Designing a minibinder against the UPF0235 protein CMM60_13155

The surface this binder covers is a patch of beta strands and neighbouring loops on CMM60_13155, a UPF0235 protein from Alphaproteobacteria. The binder is a helical chain of 79 residues that meets the patch with its first and third helices. All structures and binding outcomes here are computational estimates, and none has been measured.

Target sequence: MLANDAPFAAVSGGVNVRVRLTPKAARDAIGGTAKDARGITALKATVTAPPEGGKANKTLIGMLAKSWRLAKTSISVKSGLTHRQKTLLVEGDTEMLMKKLMSWMEGISG

Starting binder: SYSEELVDLIKDIIKQAYKILANLSKYSPELVAKLRSLMNRLFYMLRSGKASEKEIERMLREIDEVIEEIVEASERANQ

Backbone model:
Amino acid sequence: MLANDAPFAAVSGGVNVRVRLTPKAARDAIGGTAKDARGITALKATVTAPPEGGKANKTLIGMLAKSWRLAKTSISVKSGLTHRQKTLLVEGDTEMLMKKLMSWMEGISG
Amino acid sequence: SYSEELVDLIKDIIKQAYKILANLSKYSPELVAKLRSLMNRLFYMLRSGKASEKEIERMLREIDEVIEEIVEASERANQ
Repeated sequence: MLANDAPFAAVSGGVNVRVRLTPKAARDAIGGTAKDARGITALKATVTAPPEGGKANKTLIGMLAKSWRLAKTSISVKSGLTHRQKTLLVEGDTEMLMKKLMSWMEGISG
Repeated sequence: SYSEELVDLIKDIIKQAYKILANLSKYSPELVAKLRSLMNRLFYMLRSGKASEKEIERMLREIDEVIEEIVEASERANQ
């Protein structure tokens, strides 16, 4: 069950991250959180890349890997390849990753 | 033939579906069976050469939605 306050969920082998991706934007940026109609919290991101051919997804992963200081290969799209609402998997030690990502999220919110 | 964008999406969906079947199949046998059925239908549509781009896109969205349901089921199992 995803928490309403954070876009992260602990899973076996890592952390699921919900993302709301806006392609064809003016900037590649990570912009806080948003809730969907179901009240589920997602991390907002924009990318300049178009959605076609997985280009937006690839750009998203690169941007997050840089921000999280993680290898790009540890981040993949788990679901939502056809939608702006996505679930990513970050592979690794679940407890360590949850702590890292929650701390990171506090830093971007000020 | 289909656009480059659609071909790339087909490849990505197939790749992800196989990853889900390999790694998350135990979390919902019913949803896994549905995913396998949709994949078989996708392959049939592709082999026939008669499915429109819109029909293929609809099938890909259905597959992606079932993948999401399996992912959600796996998250509940780990709570």

At the outset, binder helix 1 lies against target Glu52, Lys78, Leu81 and Thr82. Helix 3 follows the target's Lys78 to Thr82 segment, then reaches its Val11, Asn16, Arg18 and Arg38. Each step makes one or more swaps in the binder and is compared with the running best, initially the starting design.

1. Aspartate 12 to phenylalanine, in helix 1, makes predicted affinity much lower. The aspartate only grazes target Leu81, and the variant cannot be placed reliably on the target. An aromatic ring might seem a natural partner for leucine, but it may be too bulky for this spot.

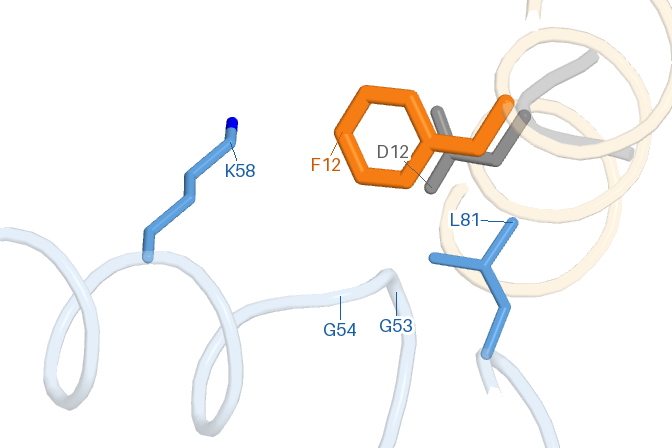
Aspartate 12 to phenylalanine near target Gly53, Gly54, Lys58 and Leu81, with the old side chain gray, the new one orange and target residues blue. Throughout, dashed lines are the polar contacts of just the one model drawn; a bond that most other predictions lack is treated as absent in the text.

2. With aspartate 64 to asparagine, in helix 3, predicted affinity decreases sharply. The aspartate hydrogen bonds to the backbone of target Gly80, Leu81 and Thr82, and to the Thr82 side chain. Asparagine yields no dependable complex despite its similar size, suggesting that this loop needs a charged carboxylate to accept its hydrogen bonds.

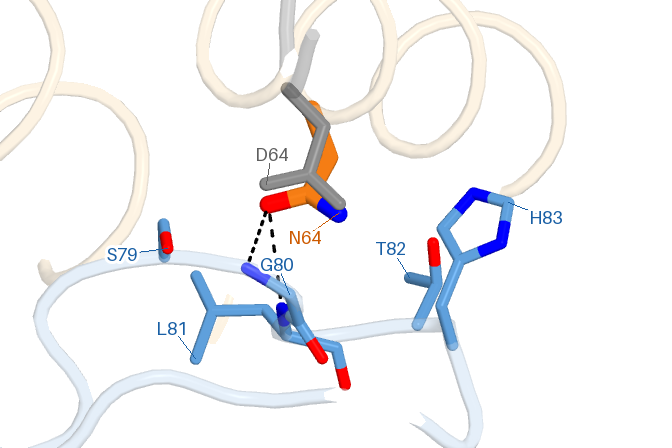
Aspartate 64 to asparagine beside target residues Ser79 through His83.

3. Swapping glutamate 75 to serine, late in helix 3, is inferior by the score. The glutamate rests against target Leu2, Val11 and Asn16 and hydrogen bonds to that asparagine. Serine is probably too short to reach them, though the variant's placement is uncertain.

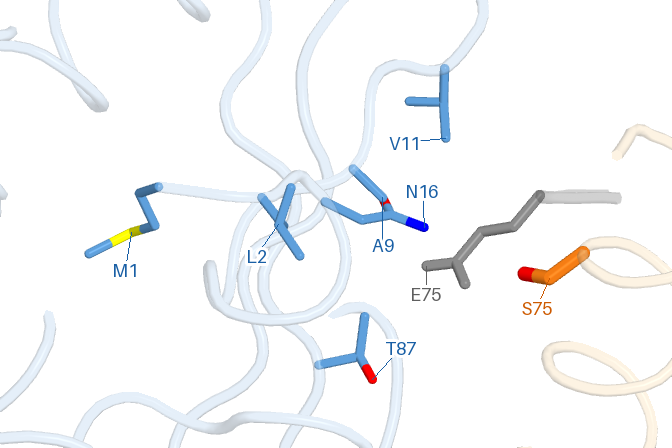
Glutamate 75 to serine, with target residues including Leu2, Val11 and Asn16.

4. Leucine 9 to alanine, in helix 1, lowers predicted affinity. The leucine leans on target Thr82, and no trustworthy arrangement emerges with alanine. A lone methyl group likely covers too little of the threonine.

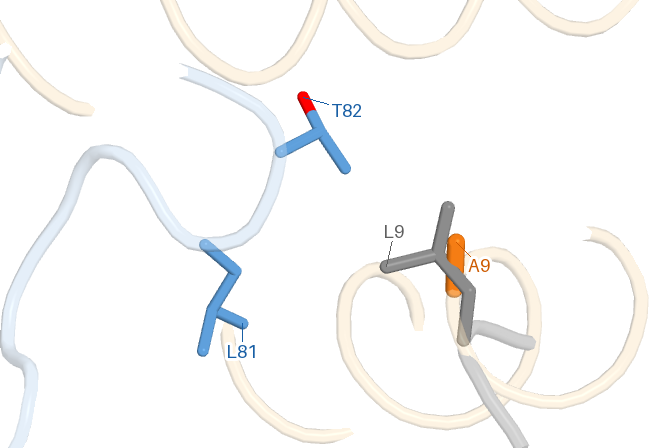
Leucine 9 to alanine next to target Leu81 and Thr82.

5. This step combines leucine 9 to histidine, isoleucine 13 to tryptophan and asparagine 78 to aspartate, and is far inferior by the score. Binder Leu9 and Ile13 together cover target Leu81 and Thr82, while binder Asn78 skims target Ala10 to Ser12. The new contacts are unresolved. Polarity and bulk may spoil the helix 1 packing, but no single swap can be blamed.

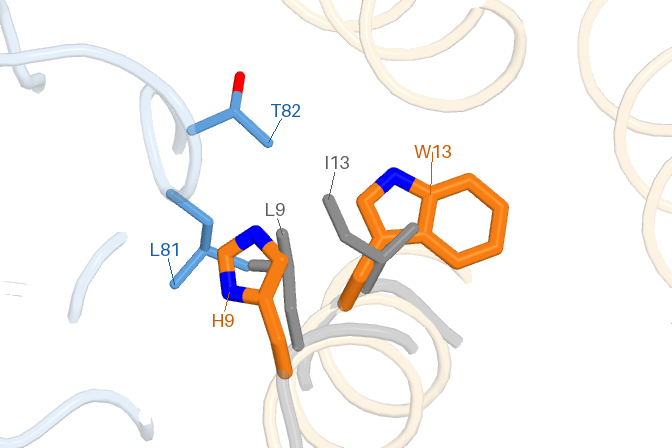
Leucine 9 to histidine and isoleucine 13 to tryptophan, laid onto the earlier design's pose by target Leu81 and Thr82.

6. Changing aspartate 64 to glycine brings a large decrease in predicted affinity. Glycine has no side chain to bond with the target's Gly80 to Thr82 loop, and it tends to weaken helices. Either effect could explain why the model finds no convincing fit.

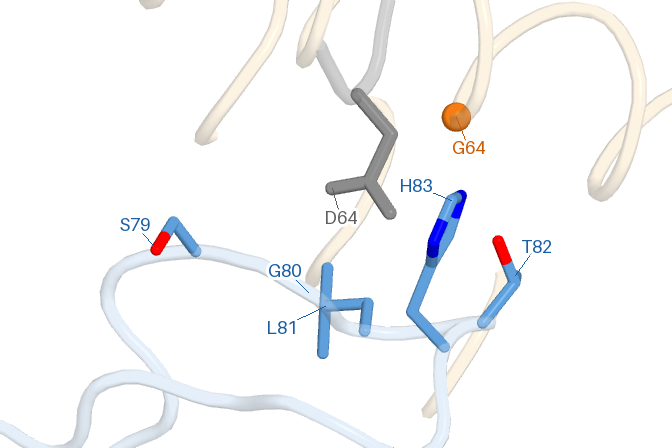
Aspartate 64 to glycine opposite the target's Ser79 to His83 segment.

7. Asparagine 78 to leucine, at the end of helix 3, increases predicted affinity. Where the asparagine only brushes target Ala10, Val11 and Ser12, leucine settles against Val11. Pairing these nonpolar side chains plausibly shields both from water. The variant becomes the running best.

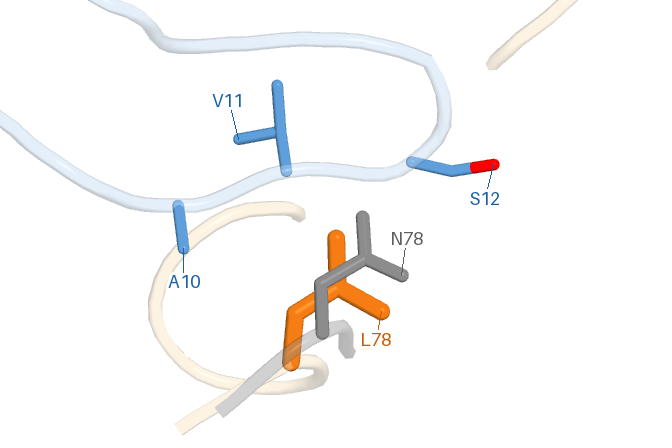
Asparagine 78 to leucine alongside target Ala10, Val11 and Ser12.

8. Leucine 60 to isoleucine, aspartate 64 to lysine and glutamate 65 to aspartate together give much lower predicted affinity. Binder Leu60 and Glu65 have only marginal contact with target Thr82 and His83, respectively, and the variant has no clear docking position. Given steps 2 and 6, losing binder Asp64 is the likeliest cause, although this step does not isolate it.

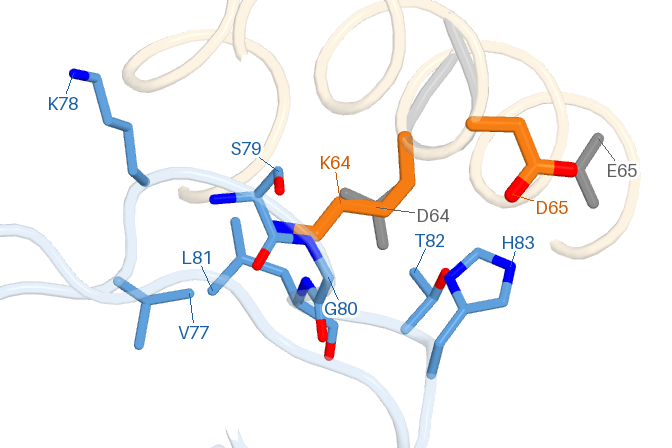
Aspartate 64 to lysine and glutamate 65 to aspartate, overlaid on the earlier pose with target Val77 through His83.

9. Arginine 61 to serine, in helix 3, leaves predicted affinity about the same. The arginine lies against target Thr82, whereas serine hydrogen bonds with target His83. One modest interaction appears to replace another, and the swap is not kept.

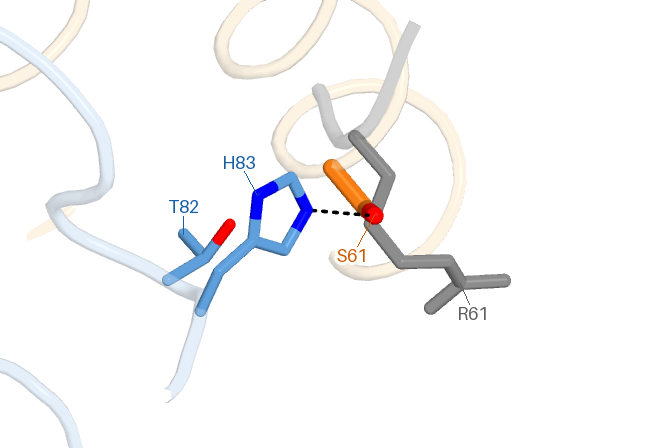
Arginine 61 to serine near target Thr82 and His83.

10. A variant carrying arginine 61 to glutamate, glutamate 65 to threonine and glutamate 75 to tryptophan is inferior by the score. In the running best, binder Glu75 hydrogen bonds to target Asn16 and forms a salt bridge with target Arg18. Tryptophan gives up those bonds and spreads over target Pro7 to Ala9, Asn16 to Arg18, and Thr87. Binder Thr65 gains a hydrogen bond to target His83, binder Glu61 hardly reaches the target, and binder Glu72 loses its bridge to target Arg38. The added contacts may not repay the lost charge pairs, but the swaps' effects cannot be separated.

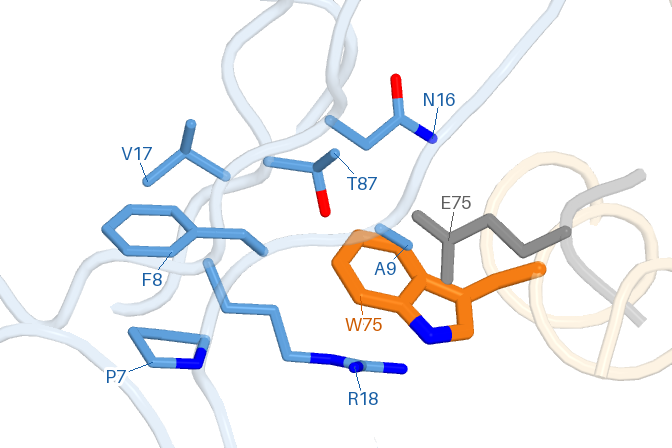
Glutamate 75 to tryptophan among target residues including Phe8, Asn16, Arg18 and Thr87.

11. With glutamate 5 to aspartate, isoleucine 67 to threonine and glutamate 68 to methionine, predicted affinity increases greatly. In helix 1, Asp5 retains contact with target Glu52 and Gly53 and adds a salt bridge to target Lys55. In helix 3, Met68 lies across target Ser79, Gly80 and His83, replacing a glutamate that scarcely engages the target, while binder Thr67 eases away from Ser79. Binder Val71 gains packing against target Ser79 and Thr87, and binder Gln16 trades a hydrogen bond to the target's Lys78 backbone for contact with its Leu81. The charge pair and the new packing may both contribute, and all three swaps carry forward.

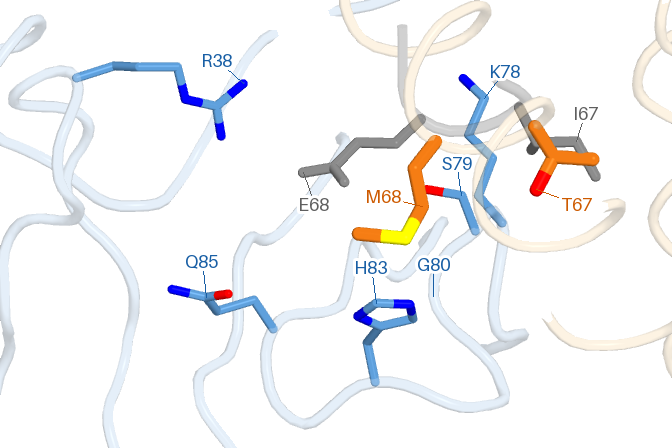
Glutamate 68 to methionine and isoleucine 67 to threonine, with target residues including Ser79, Gly80 and His83.

12. Glutamate 72 to aspartate, in helix 3, is roughly level by the score. The shorter acid keeps the salt bridge to target Arg38 and adds one to target Arg18. That brings no evident benefit, perhaps because water competes for these charges, so the running best stands.

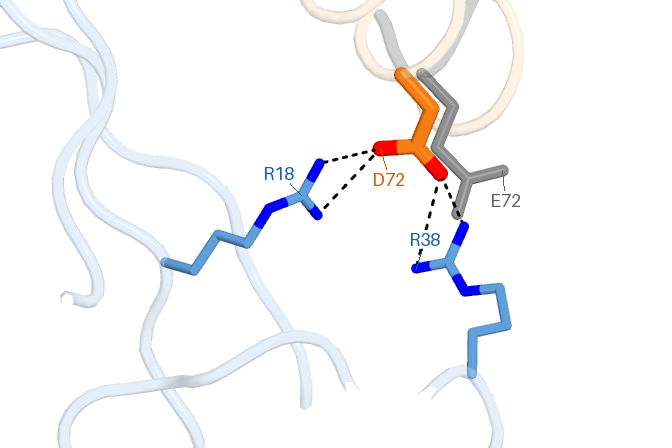
Glutamate 72 to aspartate with target Arg18 and Arg38.

13. After swapping glutamate 72 to phenylalanine, predicted affinity is essentially unchanged. The ring rests on target Arg38 and Ile40, and binder Glu69 takes over the salt bridge to Arg38. This compensation may be why the acid is dispensable here. The swap is not carried forward.

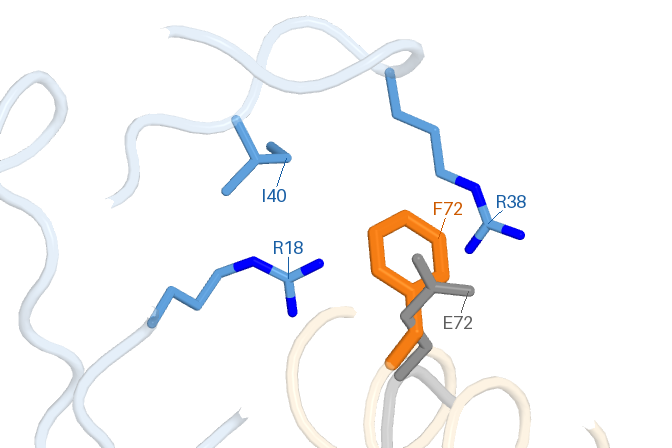
Glutamate 72 to phenylalanine near target Arg18, Arg38 and Ile40.

14. Combining aspartate 12 to glutamate, glutamine 16 to lysine and methionine 68 to glutamate is far inferior by the score. Beforehand, binder Asp12 touches target Leu81, binder Gln16 meets target Lys78 and Leu81, and the methionine covers target Ser79, Gly80 and His83. Afterwards the binding geometry is uncertain. Lost methionine packing and repulsion between the new lysine and target Lys78 are both plausible causes.

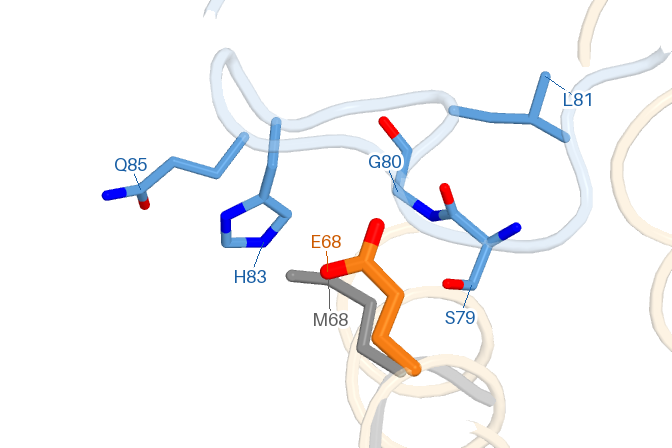
Methionine 68 to glutamate, superimposed on the earlier pose with target residues including Ser79, Gly80 and His83.

15. Valine 71 to alanine, in helix 3, decreases predicted affinity steeply. The valine nestles among target Lys78, Ser79 and Thr87, while alanine holds no lasting contact. The binder shifts, and its distant Asp5 loses the salt bridge to target Lys55. Although some new contacts form, the valine's branched side chain seems important for seating the whole binder.

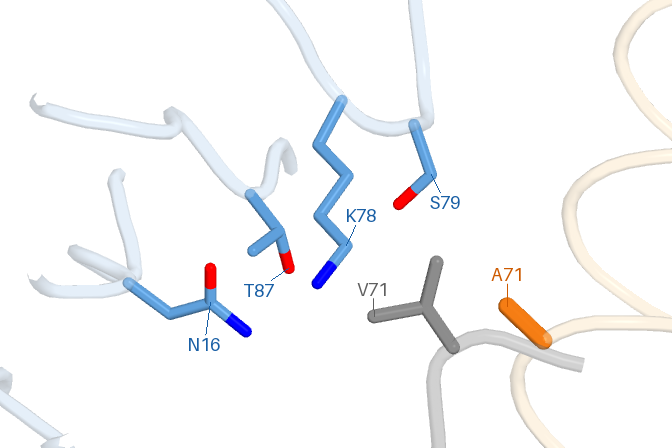
Valine 71 to alanine facing target Asn16, Lys78, Ser79 and Thr87.

16. Arginine 61 to histidine makes no appreciable difference to predicted affinity. Histidine keeps the contact with target Thr82 and adds a hydrogen bond to it. As in step 9, the position looks tolerant, and the arginine stays.

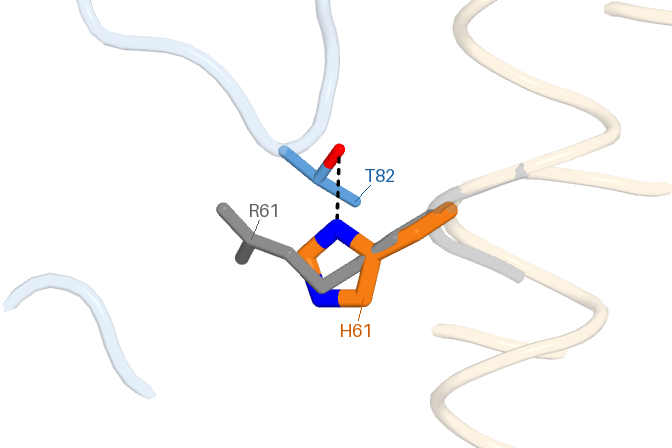
Arginine 61 to histidine beside target Thr82.

17. For aspartate 12 to glutamine, predicted affinity is higher. Glutamine preserves the packing against target Leu81 and adds a hydrogen bond to the backbone of target Gly53. Its longer, neutral side chain can donate hydrogen bonds, unlike aspartate or the phenylalanine of step 1, which may let it link these target loops. This is the new running best.

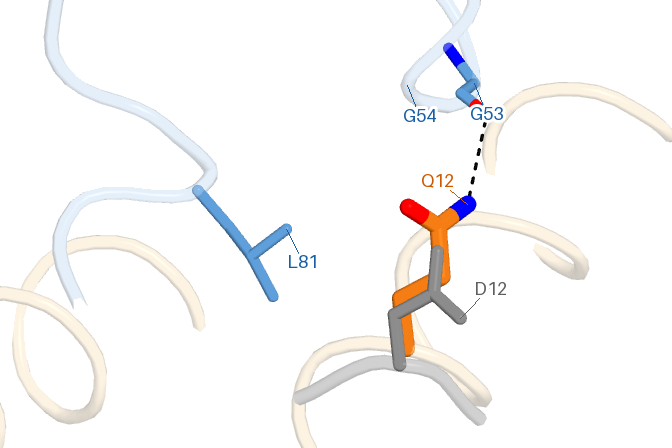
Aspartate 12 to glutamine with target Gly53, Gly54 and Leu81.

18. The swap of methionine 68 to proline is far inferior by the score. It removes the side chain covering target Ser79, Gly80 and His83, and no credible complex is predicted. Proline also lacks the backbone NH that a helix uses, so it may distort helix 3 between binder Asp64 and Val71.

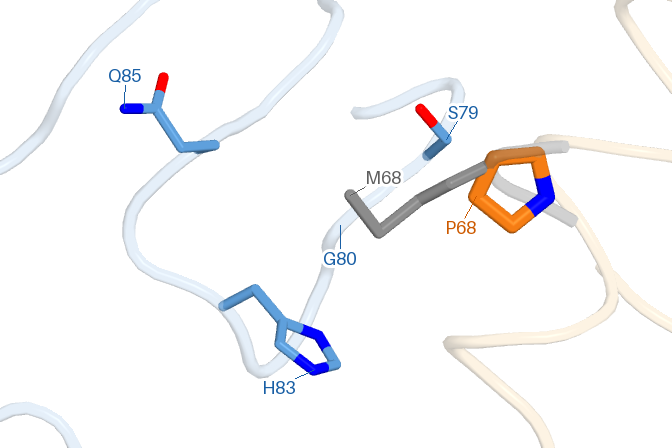
Methionine 68 to proline by target Ser79, Gly80, His83 and Gln85.

19. Returning aspartate 5 to glutamate decreases predicted affinity. Both acids touch target Glu52 and Gly53, but only aspartate forms the salt bridge with target Lys55. The shorter chain apparently positions the charge better, which supports a share for this swap in the gain at step 11. The aspartate stays.

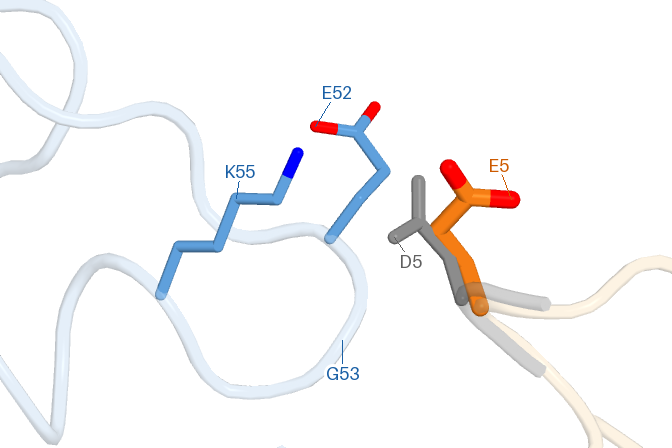
Aspartate 5 to glutamate near target Glu52, Gly53 and Lys55.

The overall best is the design from step 17, with a confidently modelled interface and much higher predicted affinity than the start. It carries glutamate 5 to aspartate, aspartate 12 to glutamine, isoleucine 67 to threonine, glutamate 68 to methionine and asparagine 78 to leucine.

Final binder: SYSEDLVDLIKQIIKQAYKILANLSKYSPELVAKLRSLMNRLFYMLRSGKASEKEIERMLREIDEVTMEIVEASERALQ

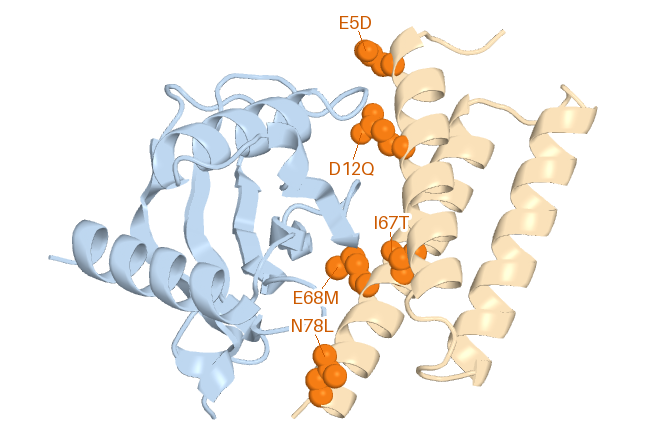
The whole final complex, with the target pale blue, the binder pale orange and side chains that differ from the start as orange spheres.

Against this target, the predictions favor a binder anchored by aspartate at position 64, bonded to the target's Gly80 to Thr82 backbone, and valine at 71, seated on the adjacent strands. Around these they favor aliphatic packing, with leucine at 9 on target Thr82 and leucine at 78 on target Val11. Binder Ile13, Gln16 and Met68 also cover the central target segment, though their individual contributions are less certain.

The favored polar side chains have a particular reach: aspartate at 5 for target Lys55, glutamine at 12 for the target's Gly53 backbone, and glutamate at 75 for target Asn16 and Arg18. Binder positions 61 and 72 tolerate some variety, and extra bonds there bring no clear gain. The predictions argue against replacing the binder's Asp64 even with asparagine, trimming its side chains at 9, 71 or 75, placing phenylalanine at 12, or putting proline in the middle of helix 3.